# Designing a minibinder against an IS110-like transposase

The target, an Enterobacteriaceae protein with a transposase IS110-like N-terminal domain: MSVSNQRCAGIDVSKSTLDIAISNIAQSFTVPNEDGGFIQILKELKRNETQLILMEASGGLESGVAGYLQSEGFNVVVINPRQARDFARAMGYLDKTDQI

The starting binder, 65 residues long: SRALFFFPMFLENVLEAIIYSIRLRRFRVDGKRKNGILYLNFSEEQMKELARIFKEYIKEERERR

Predicted structure:
Amino acid sequence: MSVSNQRCAGIDVSKSTLDIAISNIAQSFTVPNEDGGFIQILKELKRNETQLILMEASGGLESGVAGYLQSEGFNVVVINPRQARDFARAMGYLDKTDQI
Amino acid sequence: SRALFFFPMFLENVLEAIIYSIRLRRFRVDGKRKNGILYLNFSEEQMKELARIFKEYIKEERERR
Repeated sequence: MSVSNQRCAGIDVSKSTLDIAISNIAQSFTVPNEDGGFIQILKELKRNETQLILMEASGGLESGVAGYLQSEGFNVVVINPRQARDFARAMGYLDKTDQI
Repeated sequence: SRALFFFPMFLENVLEAIIYSIRLRRFRVDGKRKNGILYLNFSEEQMKELARIFKEYIKEERERR
């Protein structure tokens, strides 16, 4: 029995760019953090039948894309940086790199 | 720092961990909804538990035939 249901995406928010990874797609992509970029994300999310999106809160920089995607009918979920770090550390992504 | 992981893939993994854990009835979403957007409020211990469950999921997916 497969437990895979791969209809989600992660969005990393920066001042000028958004970086997107969609489940079961190895290559992430980058768009501008503005309306033109939001439209590009929408196309890719629809093409891949994505319904659920997670992003990290970034001092309000996430509000534009979060609002846009919510208005387009996507389920938008937000975590804060501490939660992201807790998960990364527990997964082993940050074990040794915190020393550098 | 060499500690670069592909951050959007990482976020996508967090979300998969949540979905998988809820499906197994081992986890419930804790957060607040504002203007239709869900803001999660998980403790450090909850994030550790999600990671443990997700590692099980990854292992099972790798072994599926």

The binder's first helix lies across the target's strands, near Cys8, Gly10 and Leu54. A binder strand pairs with the target strand around Val78, and the second helix rests against the target helix bearing Phe87, Ala90 and Met91.

Every structure here, and every verdict on binding, comes from computation rather than experiment. Each trial is compared with the best design so far. Edited residues belong to the binder, and the residues they touch belong to the target.

## Phe7 to Tyr

Phe7, in the first helix, lies against target Asp12 and Glu56. What does adding a hydroxyl do?

Tyr7 is predicted to bind better and is carried forward. It keeps both contacts and hydrogen-bonds to Glu56, so the hydroxyl probably helps by giving that carboxylate a partner.

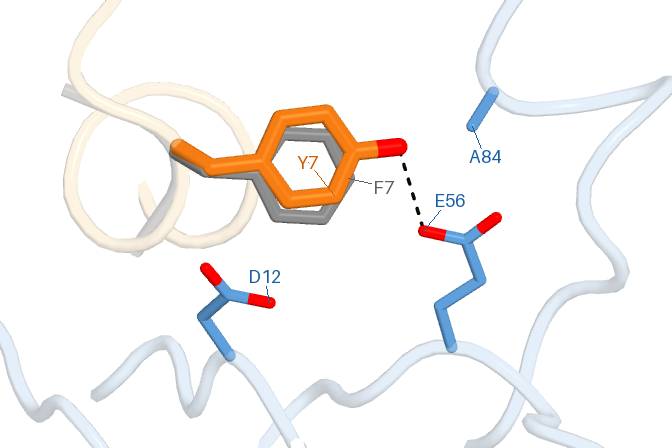
Phe7 to Tyr near target Asp12, Glu56 and Ala84, with the old side chain gray, the new one orange and target residues blue. Here and below, any dashes link polar atoms that lie close in one sampled model; a bond that most other predictions lack is treated as absent in the text.

## Arg23 to Lys

Arg23 hydrogen-bonds to target Ser4. Can lysine, also positively charged, stand in?

Predicted affinity is about level, and the edit is not kept. Lys23 only grazes Val3 and Ser4, suggesting that the hydrogen bond contributes little.

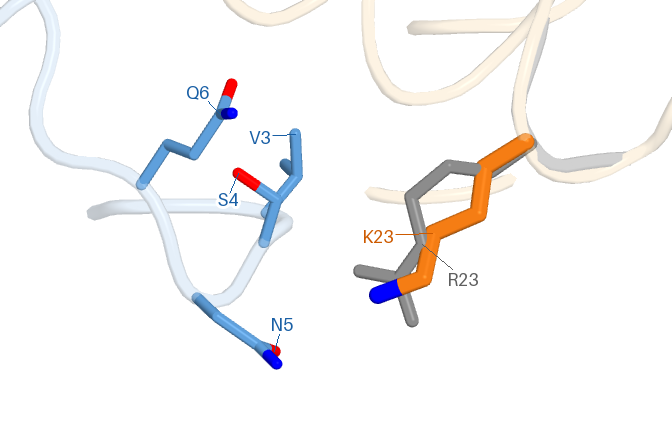
Arg23 to Lys near target Val3, Ser4 and Gln6.

## Phe10 to Tyr, Leu40 to Asn, Tyr57 to Phe

Phe10 sits among target Ala84, Phe87, Ala88 and Tyr93. Leu40, on the strand, touches Val77 and Ile79 and makes backbone bonds to Val78 and Gln83, while Tyr57 brushes Met1. What follows from Tyr10, Asn40 and Phe57 together?

Predicted affinity falls steeply, and no reliable complex emerges. Polar groups at 10 and 40 may suit their greasy surroundings poorly, but the edits cannot be separated.

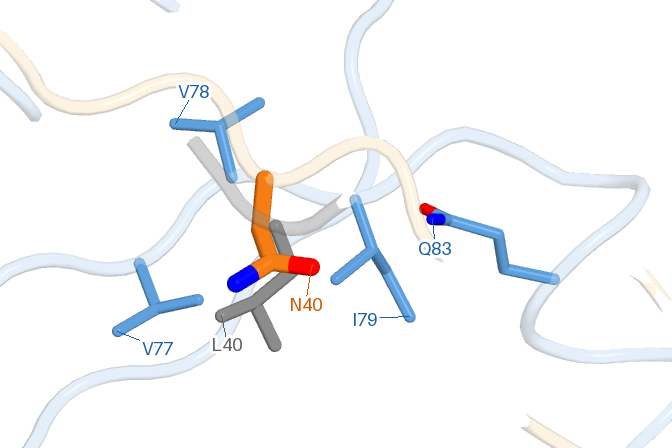
Leu40 to Asn near target Val77, Val78, Ile79 and Gln83.

## Ile19 to Phe

Ile19, in the first helix, touches target Leu52. How does an aromatic ring fare here?

It is predicted to bind worse. Phe19 keeps Leu52 and reaches Gln6, so the contacts do not explain the loss.

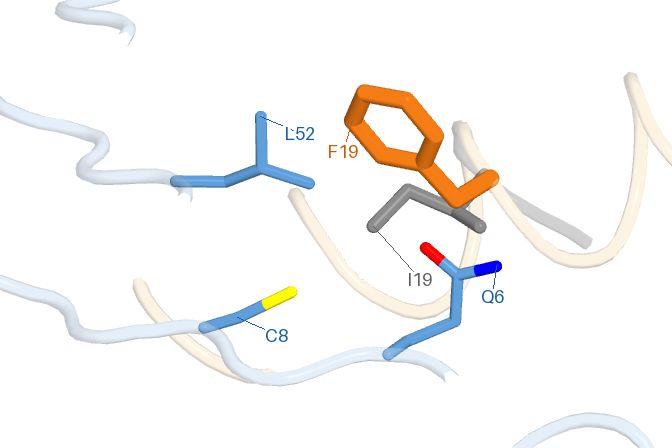
Ile19 to Phe near target Gln6, Cys8 and Leu52.

## Glu12 to Asp

Glu12 lies along target Cys8, Ala9 and Ser23. Does it matter if the acid is one carbon shorter?

The edit is predicted to be very damaging. Asp12 retains only Ser23. With charge unchanged, the likely cost is the lost reach to Cys8 and Ala9.

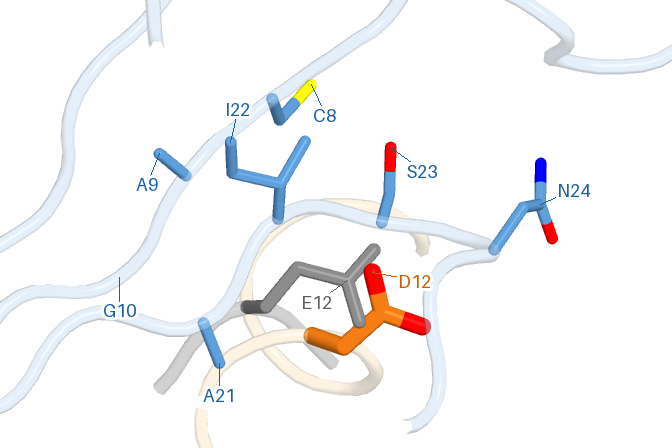
Glu12 to Asp near target Cys8, Ala9 and Ser23.

## Leu11 to Ala, Lys55 to Asn, Tyr57 to Lys

Leu11 touches target Leu54. In the second helix, Lys55 bonds to the Ala90 backbone and leans on Met91, and Tyr57 skims Met1. What do Ala11, Asn55 and Lys57 do?

They come out far behind in the prediction. Ala11 hardly reaches the target, Asn55 loses the hydrogen bond, and Lys57 finds no lasting partner. The binder shifts, and its Pro8 loses much of its contact. Weakening both helices' hold may be responsible.

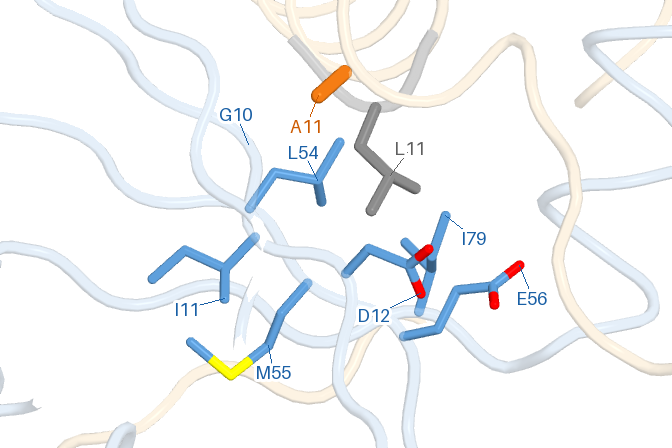
Leu11 to Ala near target Gly10, Leu54 and Ile79.

## Pro8 to Gly, Phe54 to Met, Glu61 to Thr

Pro8 nestles against target Asp12, Asp19, Ile20 and Ala21. Phe54 touches Met91, and Glu61 has no regular partner. How do Gly8, Met54 and Thr61 compare?

They are predicted to bind much worse, and the binder moves. Gly8 just brushes Ala21, Met54 adds Phe87, and Thr61 stays free. Losing proline's rigid ring is a plausible, though untested, cause.

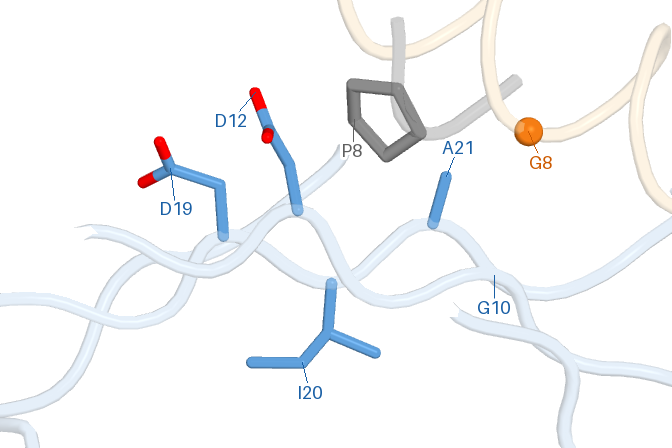
Pro8 to Gly near target Asp12, Asp19, Ile20 and Ala21.

## Phe5 to Ala, Leu11 to Met, Lys48 to Glu

Loop residue Phe5 has no consistent contact at this stage, Leu11 meets target Leu54, and Lys48 grazes Ala90. What happens with Ala5, Met11 and Glu48?

Predicted affinity falls. Ala5 settles by Leu54 and Met55 and makes a backbone bond to Glu56, Met11 adds Cys8, Ala9 and Gly10, and Glu48 still grazes Ala90. However, the binder's Tyr7, Pro8 and Glu12 each lose contact, so the new interactions may displace more useful ones.

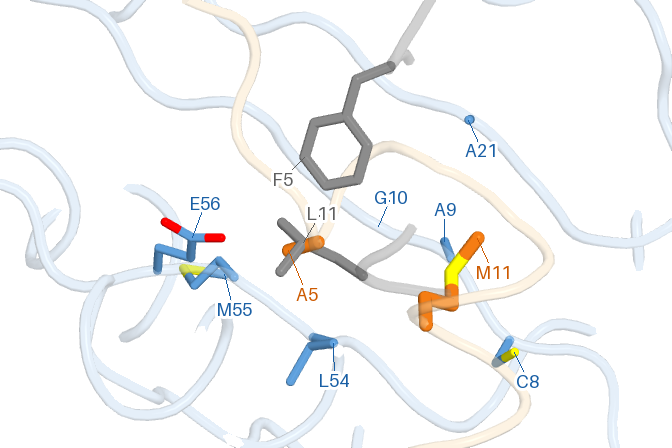
Leu11 to Met and Phe5 to Ala near target Cys8, Gly10, Leu54 and Glu56.

## Leu11 to Asn, Val14 to Ala, Glu44 to Val

Leu11 and Val14 share target Leu54, and Val14 also meets Phe87. Glu44 sits beside the like-charged Asp86. What is the balance with Asn11, Ala14 and Val44?

The set is predicted to impair binding severely, leaving no trustworthy pose. Lost hydrophobic cover over Leu54 may outweigh any relief of charge repulsion.

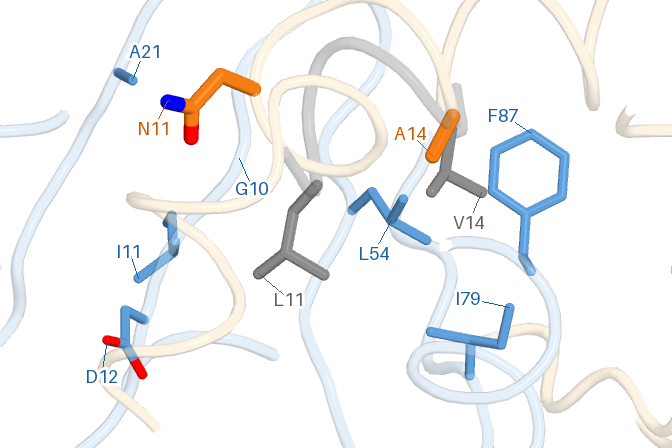
Leu11 to Asn and Val14 to Ala near target Leu54, Ile79 and Phe87.

## Pro8 to Trp, Leu40 to Gln, Glu44 to Asp

Pro8 fits against target Asp12 and Asp19 through Ala21, Leu40 against Val77 and Ile79, and Glu44 against Asp86. How does the site receive Trp8, Gln40 and Asp44?

Predicted affinity drops sharply, and the binder cannot be placed with confidence. Tryptophan may be too bulky, or glutamine too polar for its hydrophobic neighbors.

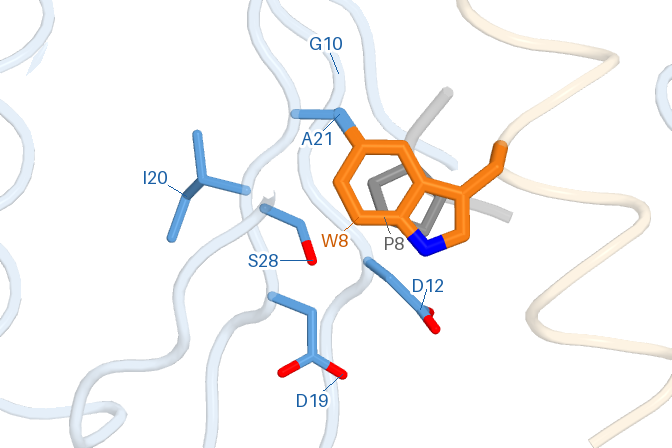
Pro8 to Trp near target Asp12, Asp19, Ile20 and Ala21.

## Ala51 to Gln

Ala51, in the second helix, faces target Phe87, Ala90 and Met91. What does a longer, polar side chain do?

Gln51 is predicted to bind far worse. It touches the same residues, but contacts rearrange elsewhere, with the binder's Phe10, Ala17 and Leu40 losing Ala84, Phe87 and Ile79 respectively. A small residue probably lets the helices sit close.

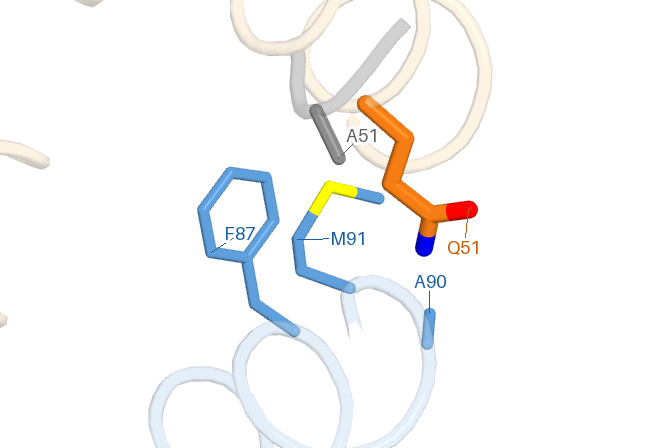
Ala51 to Gln near target Phe87, Ala90 and Met91.

## Glu12 to Leu, Leu15 to Met, Tyr39 to Glu

Glu12 meets target Cys8, Ala9 and Ser23, Leu15 covers Cys8 and Leu52 through Leu54, and Tyr39 rests on Val78. Where do Leu12, Met15 and Glu39 leave us?

They are predicted to be tolerated, without gain, and are not kept. Leu12 adds Ala21 and Ile22, Met15 trades Leu52 and Ile53 for Val77, and Glu39 nearly leaves Val78. Gains and losses may cancel, but position 12 seems to need reach more than charge.

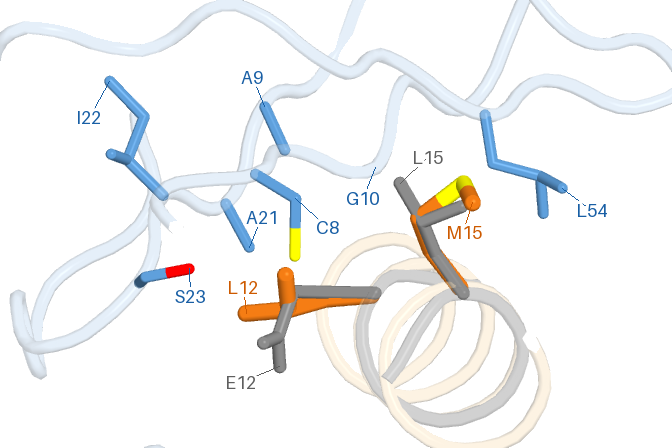
Glu12 to Leu and Leu15 to Met near target Cys8, Ala21, Ser23 and Leu54.

## Leu11 to Phe, Arg23 to Leu, Ala51 to Lys

Leu11 touches target Leu54, Arg23 bonds to Ser4, and Ala51 faces Phe87, Ala90 and Met91. What of Phe11, Leu23 and Lys51?

The variant comes out far behind in the prediction, with no dependable placement. Given the glutamine result, Lys51 is a suspect, although Phe11 may also crowd the interface.

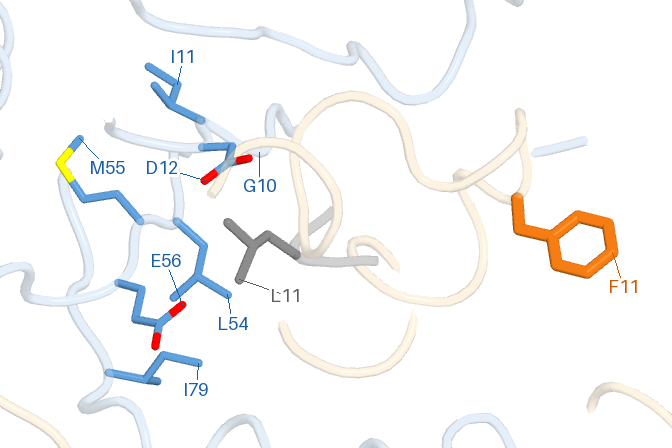
Leu11 to Phe, laid onto the earlier design's pose, near target Gly10, Leu54 and Ile79.

## Arg23 to Ser

Arg23 still bonds to target Ser4. What if it shrinks to serine?

Predicted affinity hardly moves, and arginine stays. Ser23 on the binder makes no lasting contact, again suggesting that this position adds little.

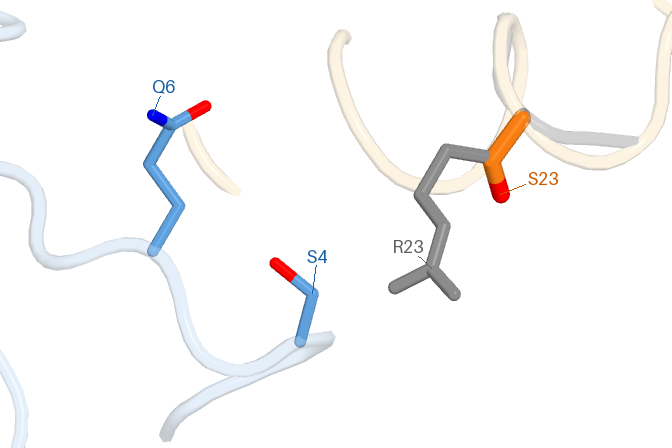
Arg23 to Ser near target Ser4 and Gln6.

## Tyr7 to Asn, Glu12 to Ser, Leu15 to Tyr

Tyr7 bonds to target Glu56, Glu12 spans Cys8, Ala9 and Ser23, and Leu15 covers Cys8 and Leu52 through Leu54. How do Asn7, Ser12 and Tyr15 perform?

They are predicted to impair binding. Asn7 loses touch with the target and Ser12 nearly does, while Tyr15 adds Val77. The shortened side chains probably give up more than the new ring supplies.

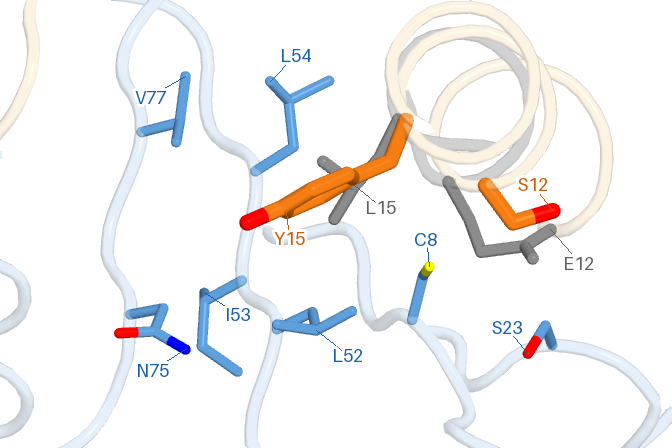
Leu15 to Tyr and Glu12 to Ser near target Cys8, Ser23, Leu54 and Val77.

## Ile37 to Phe, Leu38 to Thr, Phe42 to Met

On the strand, Ile37 touches target Ala66, Gln70 and Val76, while Leu38 touches Val77 and pairs with the Val76 and Val78 backbone. Loop residue Phe42 makes a backbone bond to Gln83. What do Phe37, Thr38 and Met42 bring?

Predicted affinity falls a long way. The contacts offer no explanation: strand pairing survives, Phe37 adds Gly67, and Met42 adds a backbone bond to Arg82.

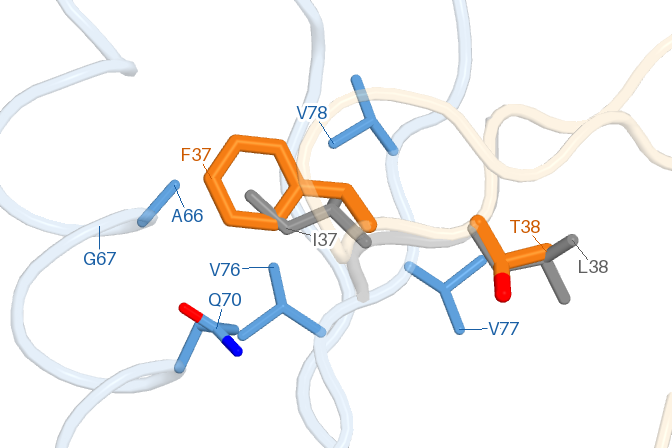
Ile37 to Phe and Leu38 to Thr near target Ala66, Gln70, Val76 and Val77.

## Leu15 to Ala, Glu16 to Phe, Ile19 to Glu

Leu15 covers target Cys8 and Leu52 through Leu54, Glu16 touches Cys8, and Ile19 touches Leu52. What results from Ala15, Phe16 and Glu19?

The combination is predicted to be advantageous and becomes the best design so far. Ala15 keeps Cys8 and Leu52, Phe16 spans Gln6 and Cys8, and Glu19 makes only glancing contact. The binder's Glu12 gains a hydrogen bond to target Ser23. A smaller residue at 15 beside a ring at 16 may seat the helix better, though no edit is isolated.

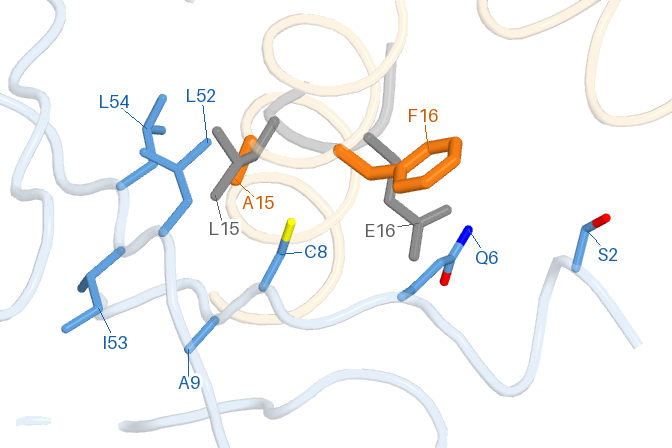
Leu15 to Ala and Glu16 to Phe near target Gln6, Cys8 and Leu52.

## Val14 to Phe, Glu19 to Phe, Phe42 to Ala

Val14 touches target Leu54 and Phe87, Glu19 skims Cys8 and Leu52, and the Phe42 backbone bonds to Arg82 and Gln83. What happens with Phe14, Phe19 and Ala42?

Predicted affinity rises, and all three are kept. Phe14 extends to Ile79 and Gln83, Phe19 covers Gln6, Cys8, Gln51 and Leu52, and Ala42 only brushes Gln83. The binder's Tyr39 gains a hydrogen bond to Glu62, while Leu11 leaves Leu54.

Fuller hydrophobic packing is a plausible reason. Phe19 alone lowered predicted affinity earlier, so either its new neighbors suit it or the other edits compensate.

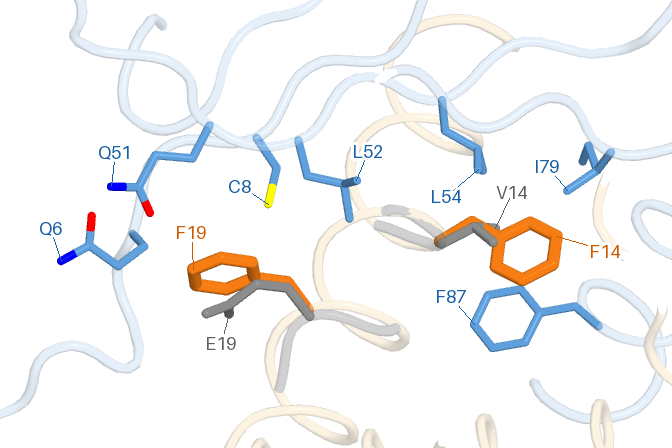
Val14 to Phe and Glu19 to Phe near target Cys8, Leu52, Leu54, Ile79 and Phe87.

## The resulting design

The best design overall: SRALFFYPMFLENFAFAIFYSIRLRRFRVDGKRKNGILYLNASEEQMKELARIFKEYIKEERERR

It differs from the start by Tyr7, Phe14, Ala15, Phe16, Phe19 and Ala42. It is predicted to bind far better, with a confidently modelled interface.

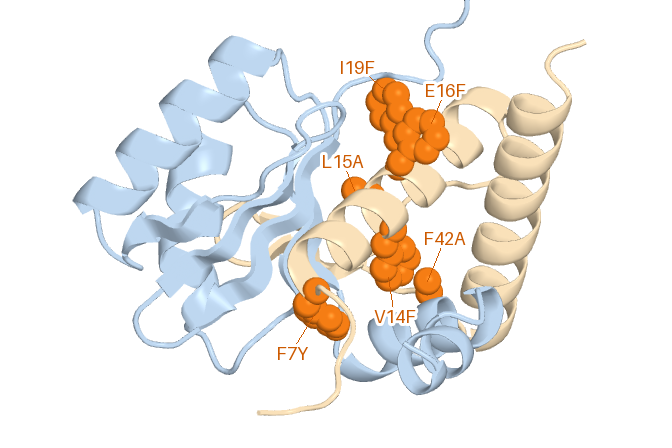
The whole final complex, target pale blue and binder pale orange, with side chains that differ from the start as orange spheres.

## What this target wants from a binder

The predictions favor a largely hydrophobic first helix, with Phe10 and Phe14 against target Phe87 and, in combination, a small residue at 15 and rings at 16 and 19 near target Cys8. They also favor a strand paired with target Val78, with Leu40 against Val77 and Ile79.

Single edits give the clearest evidence: Tyr7 to bond with target Glu56, a side chain at 12 long enough to reach target Ala9, and a small residue at 51. Position 23 appears permissive.

The predictions disfavor aspartate at 12, long polar residues at 51, and Phe19 on its own. Replacing Pro8 or Leu11, or making position 40 polar, also looks risky, though those edits were only tried alongside others.